# Designing a minibinder against a Stygiolobus DUF3211 protein

The target is a DUF3211 domain-containing protein from the archaeon Stygiolobus. The site of interest spans helices, strands and loops, and mixes hydrophobic side chains with charged ones.

Target sequence: MWVNERLSFSPLLYRMLTKPEFFIPLTWHFHVFEKKSDNEYIVFLYPYETTENVKVGEQLQKYILTISSSSEGLKYIVEEQKGKVRYNFIISAISTGRNLNIMVGVEKKGIFSSVPVEPKHILEHISNNLKYLKVD

The starting binder, a three-helix design of 71 residues: EFDLEEQLRFFIRIARSIIRSAERQGTERSRRVIKALRPFIREFREFLESGNLDSPEAKREIREFLELILD

The two are predicted to dock like this:
Amino acid sequence: MWVNERLSFSPLLYRMLTKPEFFIPLTWHFHVFEKKSDNEYIVFLYPYETTENVKVGEQLQKYILTISSSSEGLKYIVEEQKGKVRYNFIISAISTGRNLNIMVGVEKKGIFSSVPVEPKHILEHISNNLKYLKVD
Amino acid sequence: EFDLEEQLRFFIRIARSIIRSAERQGTERSRRVIKALRPFIREFREFLESGNLDSPEAKREIREFLELILD
């Protein structure tokens, strides 16, 4: 299932959205844990928006973030390492240069798998967070 | 409606995410990033606690923060 939203283009916004440490926390309770390379990160899904509430020994859902570029834009893939869930985020500048498009999708293996959060809720969360990036 | 309190909380969340990622890397550059960002977290918390959300100081600190994380 895919959902998308079109936003006013800003060079500042686009640059921020293309940095995983900035983008991933906007999507839900995902948090970049470790950079493995320019195109691969370890990401955890946290039970809360901040990591301060996670106790020692608490089991977190581990994801692998892969980043790729194409003619369609910048793509983040956030996939459970041994799990059944893969999130896709595509950030693209629309050809007129006036808009950004953010697409969110999820793929799951098996009909009994559940997703931690639905793509439409992720997109709503991103949109709400992005309201606060404006200065003056 | 634009909410200045939520804006500062959002920026604190972003700063913490960057710091946590940097702590895992353990490089000299990562340590510089942490050193540069921690003062902003303290300042933003102070603005939230005092209610000083719409002052020239708060706006200046926000601009400086954004310039830092984009650099």
């Amino acid at each position: 299932m895919w959902v998308n939203e079109r936003l006013s283009f800003s060079p500042l916004l686009y640059r921020m959205l293309t940095k995983p440490e900035f983008f991933i926390p906007l999507t839900w309770h995902f948090h970049v844990f470790e950079k493995k390379s320019d195109n691969e990160y370890i990401v955890f899904l946290y039970p809360y928006e901040t990591t301060e509430n996670v106790k020692v020994g608490e089991q977190l859902q581990k994801y692998i973030l892969t980043i790729s570029s194409s003619s369609e834009g910048l793509k983040y893939i956030v996939e459970e390492q041994k799990g059944k869930v893969r999130y896709n985020f595509i950030i693209s500048a629309i050809s007129t240069g006036r808009n950004l498009n953010i697409m969110v999708g999820v793929e799951k293996k098996g009909i009994f798998s559940s997703v931690p959060v639905e793509p439409k809720h992720i997109l709503e969360h991103i949109s709400n967070n992005l309201k606060y990036l404006k200065v003056d | 409606e634009f909410d200045l309190e939520e804006q500062l909380r959002f920026f604190i969340r972003i700063a913490r995410s960057i710091i946590r990622s940097a702590e895992r890397q353990g490089t000299e550059r990562s340590r510089r990033v942490i050193k540069a960002l921690r003062p902003f977290i303290r300042e933003f918390r102070e603005f939230l606690e005092s209610g000083n959300l719409d002052s020239p100081e708060a706006k200046r600190e926000i601009r400086e923060f954004l310039e830092l994380i984009l650099d």

All structures here are computed, and every change in binding is a prediction rather than a measurement. Each variant is made from the current lead and compared with it. At first that is the starting design, which cannot be placed on the target with any certainty.

## Helix 1 and the surface it faces

Q7Y/F11H/R16K/R24K, all in binder helix 1, is predicted to weaken binding and is dropped. Neither design has a reliable binding mode, so contacts cannot explain the result.

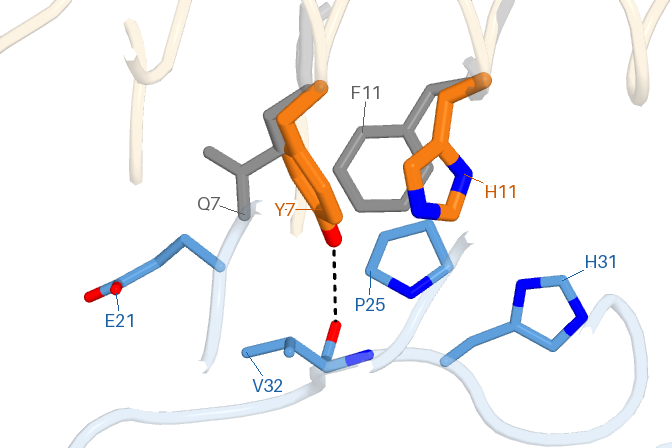
Q7Y and F11H near target E21, P25, H31 and V32, with the old binder laid onto the new pose (old side chains gray, new ones orange, target residues blue). The close-ups each come from a single predicted structure, whose polar contacts are dashed; a bond that most other predictions lack is treated as absent in the text.

With S21M, also in helix 1, predicted affinity rises, and this variant becomes the current lead. The binder now has a defined position, with its M21 lying against target E21 and the strand residues V32, F33, E34, K35 and Y41. Methionine is long, flexible and nonpolar, so it probably anchors the helix by reaching hydrophobic surface that serine cannot, including the carbon stems of charged side chains.

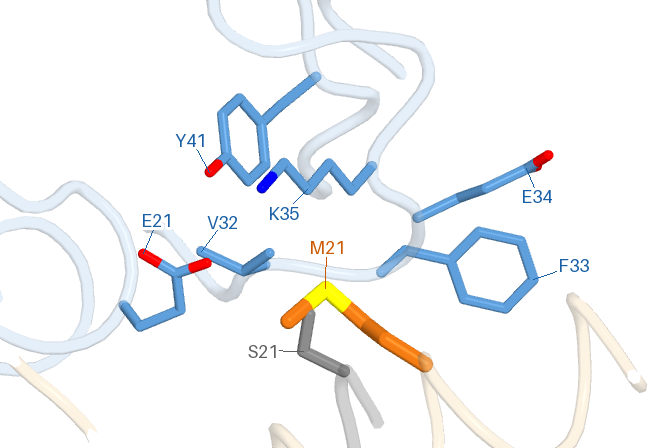
S21M with target E21, V32, F33, E34, K35 and Y41.

Q7Y on its own is predicted to be strongly deleterious. Binder Q7, early in helix 1, only grazes target Y132, L133, K134 and V135, yet with tyrosine there the binder loses its defined placement. The ring may be too bulky to fit beside this stretch. Q7 stays.

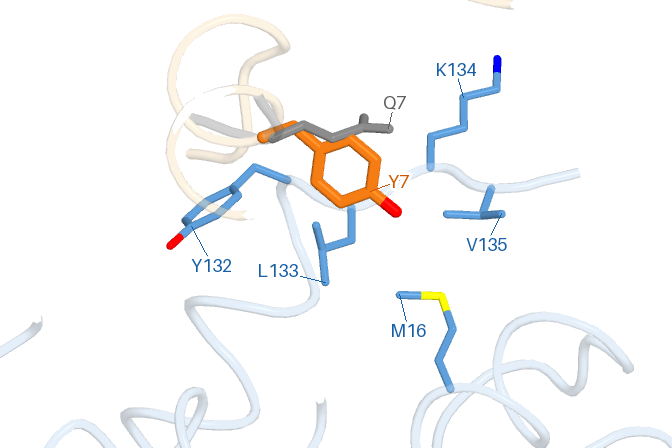
Q7Y laid onto the earlier design's pose, with target M16, Y132, L133, K134 and V135.

## The edge of helix 1 and positions outside the interface

E6A/P39G/S55P/E61R is predicted to strengthen binding, and all four substitutions are carried forward. Binder A6 rests on target Y132, as E6 did, while position 39 in helix 2 and positions 55 and 61 in helix 3 make no lasting contact. Elsewhere, binder Q7 gains a hydrogen bond to the backbone of target Y132, binder F10 meets that same tyrosine, and binder R63 reaches target V135. Binder F2 and D3 let go of target K134 and Y132, respectively.

Removing a proline from the middle of one helix and adding one at the start of another, where it is better tolerated, could help the fold. This variant cannot separate the four effects.

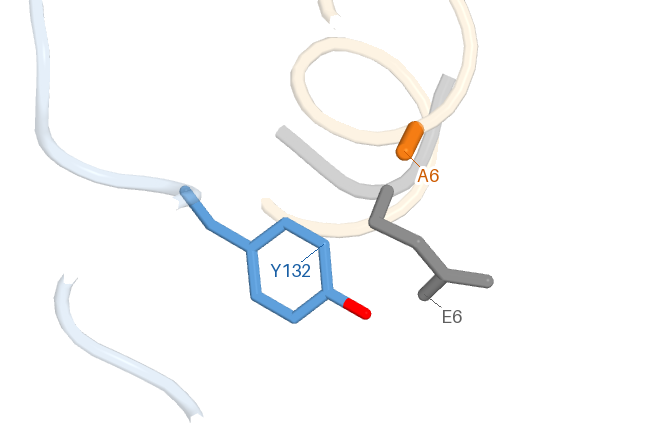
E6A beside target Y132.

L48I, in helix 2, is predicted to be neutral, so the current lead keeps L48. Neither side chain engages the target. Binder M21 loses touch with target K35, and binder R63 with target V135, at no evident cost.

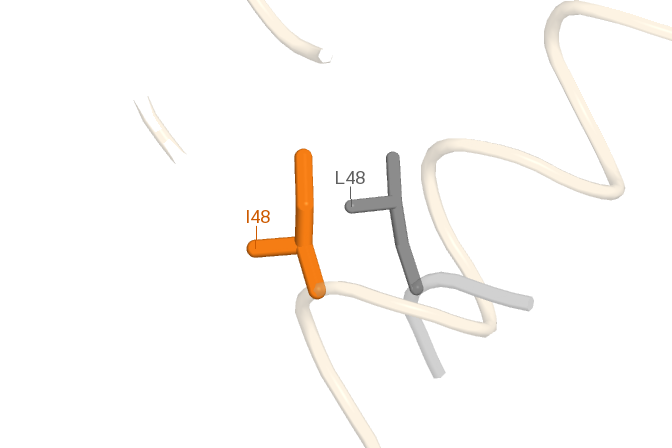
L48I, with no target residue close enough to be drawn.

The reversion A6E leaves predicted affinity about where it is and is not adopted. Glutamate keeps the contact with target Y132 and adds a hydrogen bond to it, while binder M21 slips off target K35. An exposed hydrogen bond often gains little because water competes for both partners. The result also suggests that the earlier gain comes from among P39G, S55P and E61R.

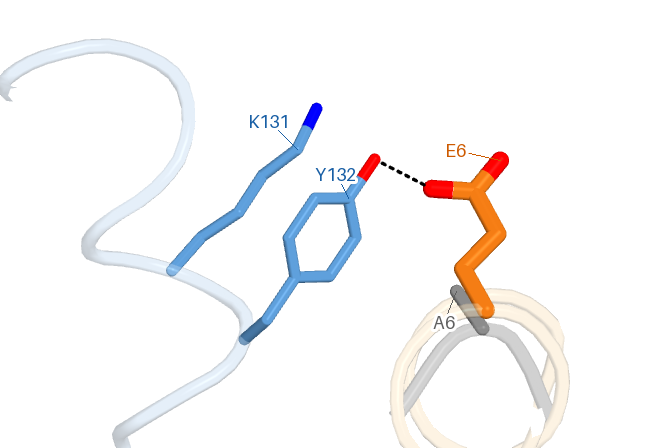
A6E with target K131 and Y132.

## The middle of helix 1 and the face of helix 3

Predicted affinity falls with F10K/R13Y/S17L/R63Y, and the variant is set aside. Binder F10 sits against target L26, Y132 and L133, whereas K10 offers only a hydrogen bond to the backbone of target P25.

The other substitutions add contacts. Binder Y13 reaches target P25, T51 and E52 and hydrogen-bonds to H31, where R13 had no consistent partner. Binder L17 meets target E21, P25 and V32, where serine only brushed V32. In helix 3, Y63 trades target V135 for L12 and L133, bonding to the latter's backbone. Meanwhile, binder M21 loses target F33, E34 and K35. The new contacts plausibly fail to repay the packing lost at binder positions 10 and 21, though no single substitution can be blamed.

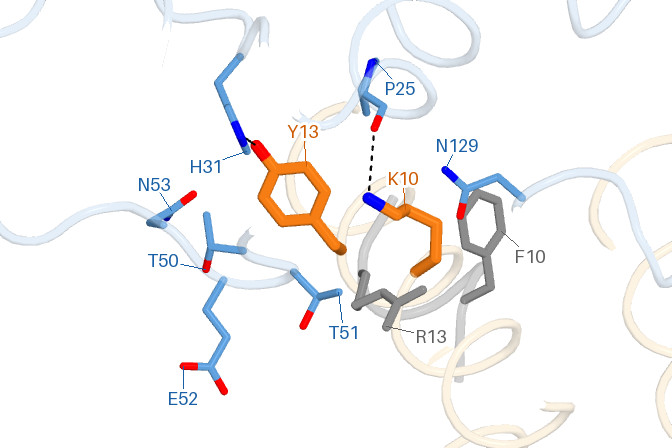
F10K and R13Y with target P25, H31, T50, T51, E52, N53 and N129.

L66I, in helix 3, is predicted to strengthen binding greatly and joins the current lead. Both isomers touch the same hydrophobic patch of target M16, F22 and V135, so their own contacts do not explain the gain. The differences appear in helix 1: binder F10 exchanges target L133 for P25, binder R13 gains a hydrogen bond to the backbone of target W28, and binder F11 leaves target F22. Isoleucine branches closer to the backbone, which may let both helices seat more snugly.

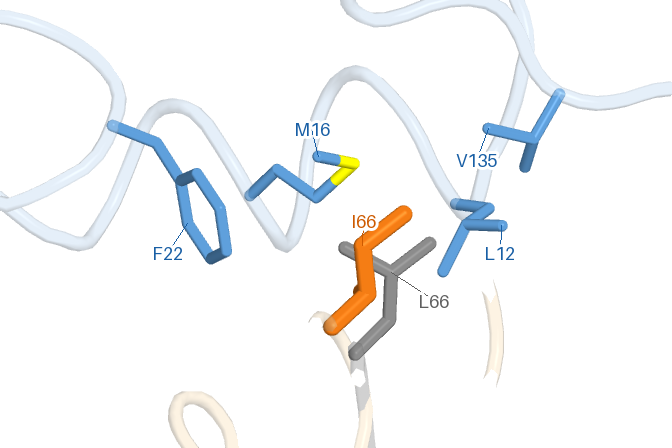
L66I with target L12, M16, F22 and V135.

At the same position, I66Y is predicted to be harmful, and I66 is retained. Tyrosine keeps target M16 and V135, adds L12 and L133, and hydrogen-bonds to the L133 backbone, but gives up F22. Binder F10 and I14 come off target P25, and binder R13 swaps its bond to target W28 for a salt bridge with E49. Taken together, leucine, isoleucine and tyrosine suggest that exact shape matters more here than reach.

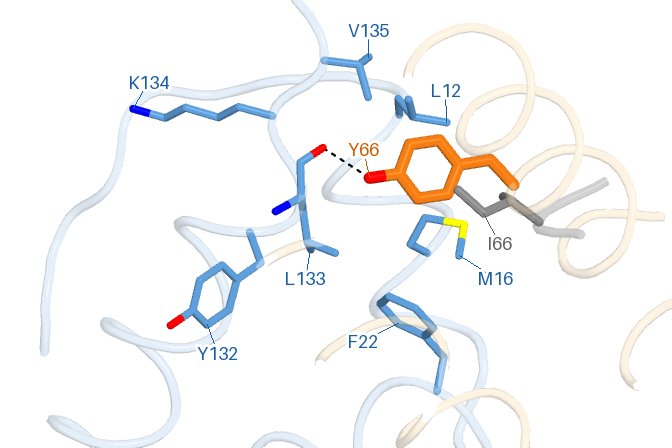
I66Y with target L12, M16, F22, Y132, L133, K134 and V135.

Next door, F65Q is predicted to weaken binding and is discarded. Binder F65 leans on target F22, while glutamine finds no stable partner, and binder Q7 also loses its hydrogen bond to the backbone of target K134. A polar amide is presumably a poor replacement for an aromatic ring in covering a phenylalanine.

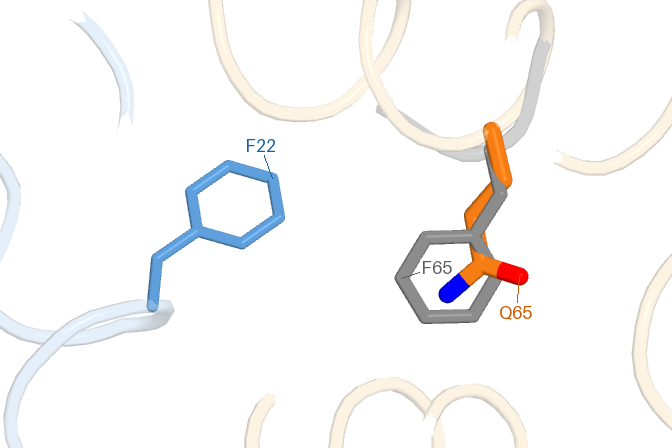
F65Q beside target F22.

## Helix 1, from the N-terminal loop onward

F2L, in the binder's N-terminal loop, is predicted to be harmless. F2 touches target K131 and Y132 and leucine holds on to neither, so these peripheral contacts seem dispensable. With nothing gained, the current lead keeps F2.

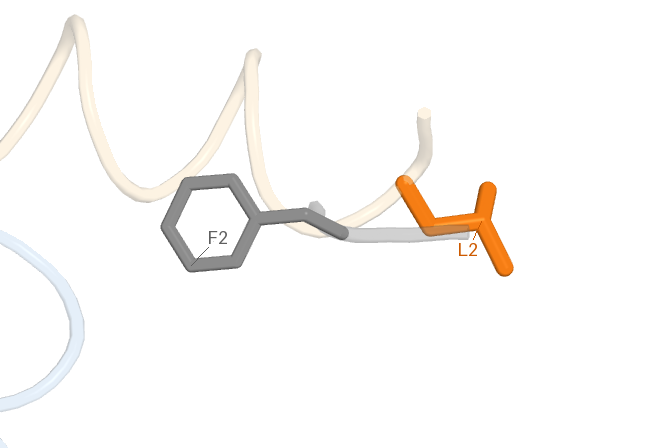
F2L, with the old binder laid onto the new pose and no target residue close enough to be drawn.

A6K makes essentially no difference to predicted affinity and is not kept. Lysine lies against target Y132 just as alanine does. Small, acidic and basic side chains all fare alike here, as expected of a partly exposed rim position.

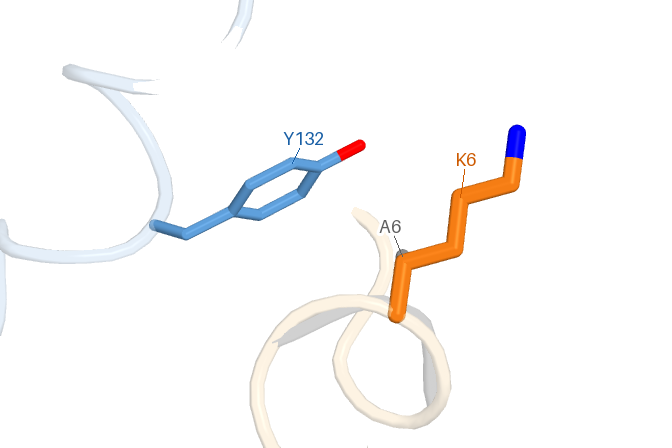
A6K beside target Y132.

For A6G/Q7D/I18V/F65M, predicted affinity falls sharply, and the current lead stands. Binder Q7 hydrogen-bonds to the backbone of target Y132 and K134, whereas D7 merely touches L133. Aspartate is shorter and has no side-chain donor for a backbone carbonyl. Binder G6 loses target Y132 and binder M65 loses target F22, while V18 preserves the contact with target E21. Binder F10 also shifts from target P25, N129 and Y132 toward L133.

The losses at binder positions 7 and 65 agree with the single substitutions there, but glycine can also destabilize a helix, so the cause may be shared.

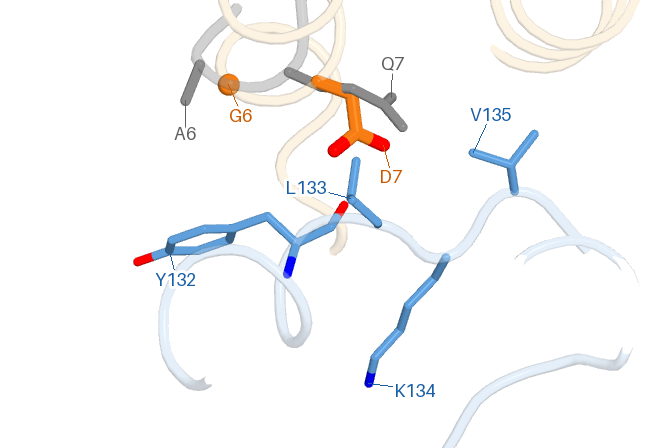
Q7D and A6G with target Y132, L133, K134 and V135.

F11H, a turn along from Q7, is predicted to be deleterious, so F11 remains. Phenylalanine sits against target L133, while histidine only skims M16, F22, Y132 and L133. Binder Q7, R13 and R63 lose their hydrogen bonds to the backbone of target Y132, W28 and V135, respectively, although R63 finds the backbone of target D136. The smaller, more polar ring probably fills this hydrophobic spot less well and unsettles its neighbors.

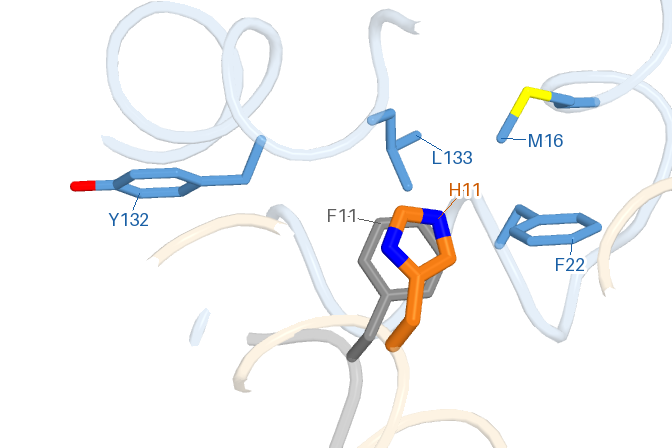
F11H with target M16, F22, Y132 and L133.

A6L/Q7V/F11M/M21F is predicted to weaken binding severely and goes no further. Binder L6 and F21 keep the partners of the residues they replace. Binder V7 still touches target Y132 but cannot make glutamine's hydrogen bonds, and binder M11 hardly reaches target L133. The bonds from binder R13 and R63 to the target backbone also disappear, with R13 turning to target E49. The contacts point toward positions 7 and 11, but the effect of M21F alone remains unknown.

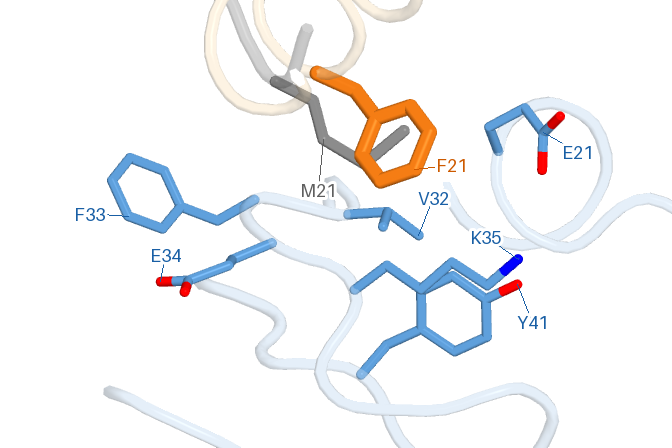
M21F with target E21, V32, F33, E34, K35 and Y41.

## The two ends of the helix 3 contact

R63L is predicted to be neutral and is not taken up. Leucine keeps the contact with target V135 but lacks arginine's hydrogen bond to its backbone, and binder F10 picks up target L133. That hydrogen bond appears either to contribute little or to be replaceable by nonpolar contact.

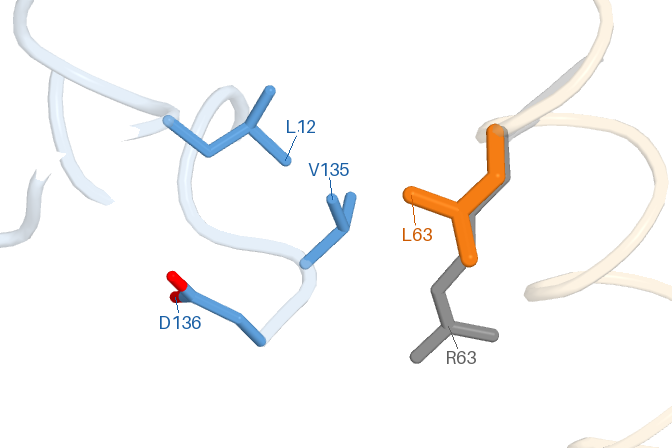
R63L with target L12, V135 and D136.

With L70D, near the binder's C-terminus, predicted affinity falls, so leucine stays. L70 nestles among target R15, M16, K19 and F22. D70 instead touches target L12, forms a salt bridge with R15 and hydrogen-bonds through its own backbone to K19. Binder F10 and I14 again lose target P25, and binder R13 moves from target W28 to E49 and N129. Although the target's basic residues seem to invite an acid, burying their carbon stems along with M16 and F22 is apparently worth more than an ion pair.

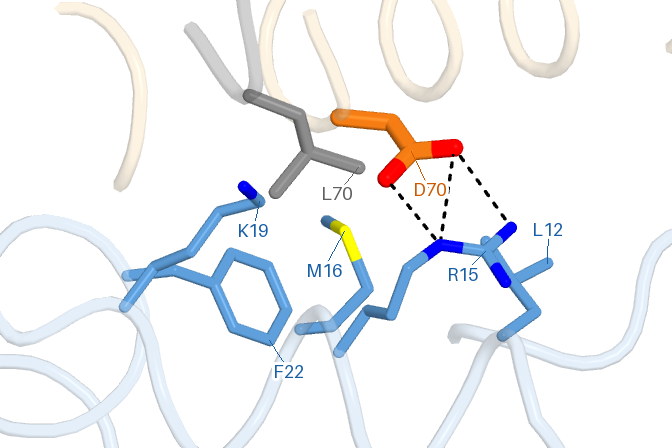
L70D with target L12, R15, M16, K19 and F22.

## The whole interface

The best design overall is the starting binder with E6A/S21M/P39G/S55P/E61R/L66I. It is predicted to bind far more strongly than the start, and its interface is modelled with confidence.

Final sequence: EFDLEAQLRFFIRIARSIIRMAERQGTERSRRVIKALRGFIREFREFLESGNLDPPEAKRRIREFIELILD

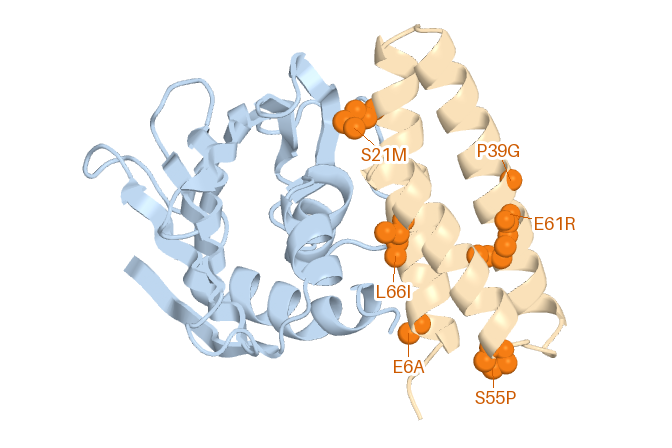
The final complex, with the target in pale blue, the binder in pale orange and the side chains that differ from the start as orange spheres.

The predictions favor a largely hydrophobic face built from helices 1 and 3. On helix 1, they favor methionine at 21 against the target strand from V32 to K35, and glutamine at 7 to hydrogen-bond to the backbone of target Y132 and K134. Between these, phenylalanine at 11 covers target L133. Binder F10 spans target P25, L26, N129 and Y132 and also looks worth keeping, though it is never changed alone.

On helix 3, the favored residues are phenylalanine at 65, isoleucine at 66 and leucine at 70, which together cover target M16, F22 and V135. Binder I14, I18 and I69 extend the nonpolar face. At its borders, binder R13 and R24 bond to the backbone of target W28 and F33, and binder R16 pairs with target E52, although no variant isolates their contributions.

Binder positions 2, 6, 48 and 63 tolerate the single substitutions tried. The predictions argue against tyrosine at 7 or 66, against polar replacements at 11, 65 or 70, and more broadly against giving up well-fitted hydrophobic contact for an extra hydrogen bond or salt bridge.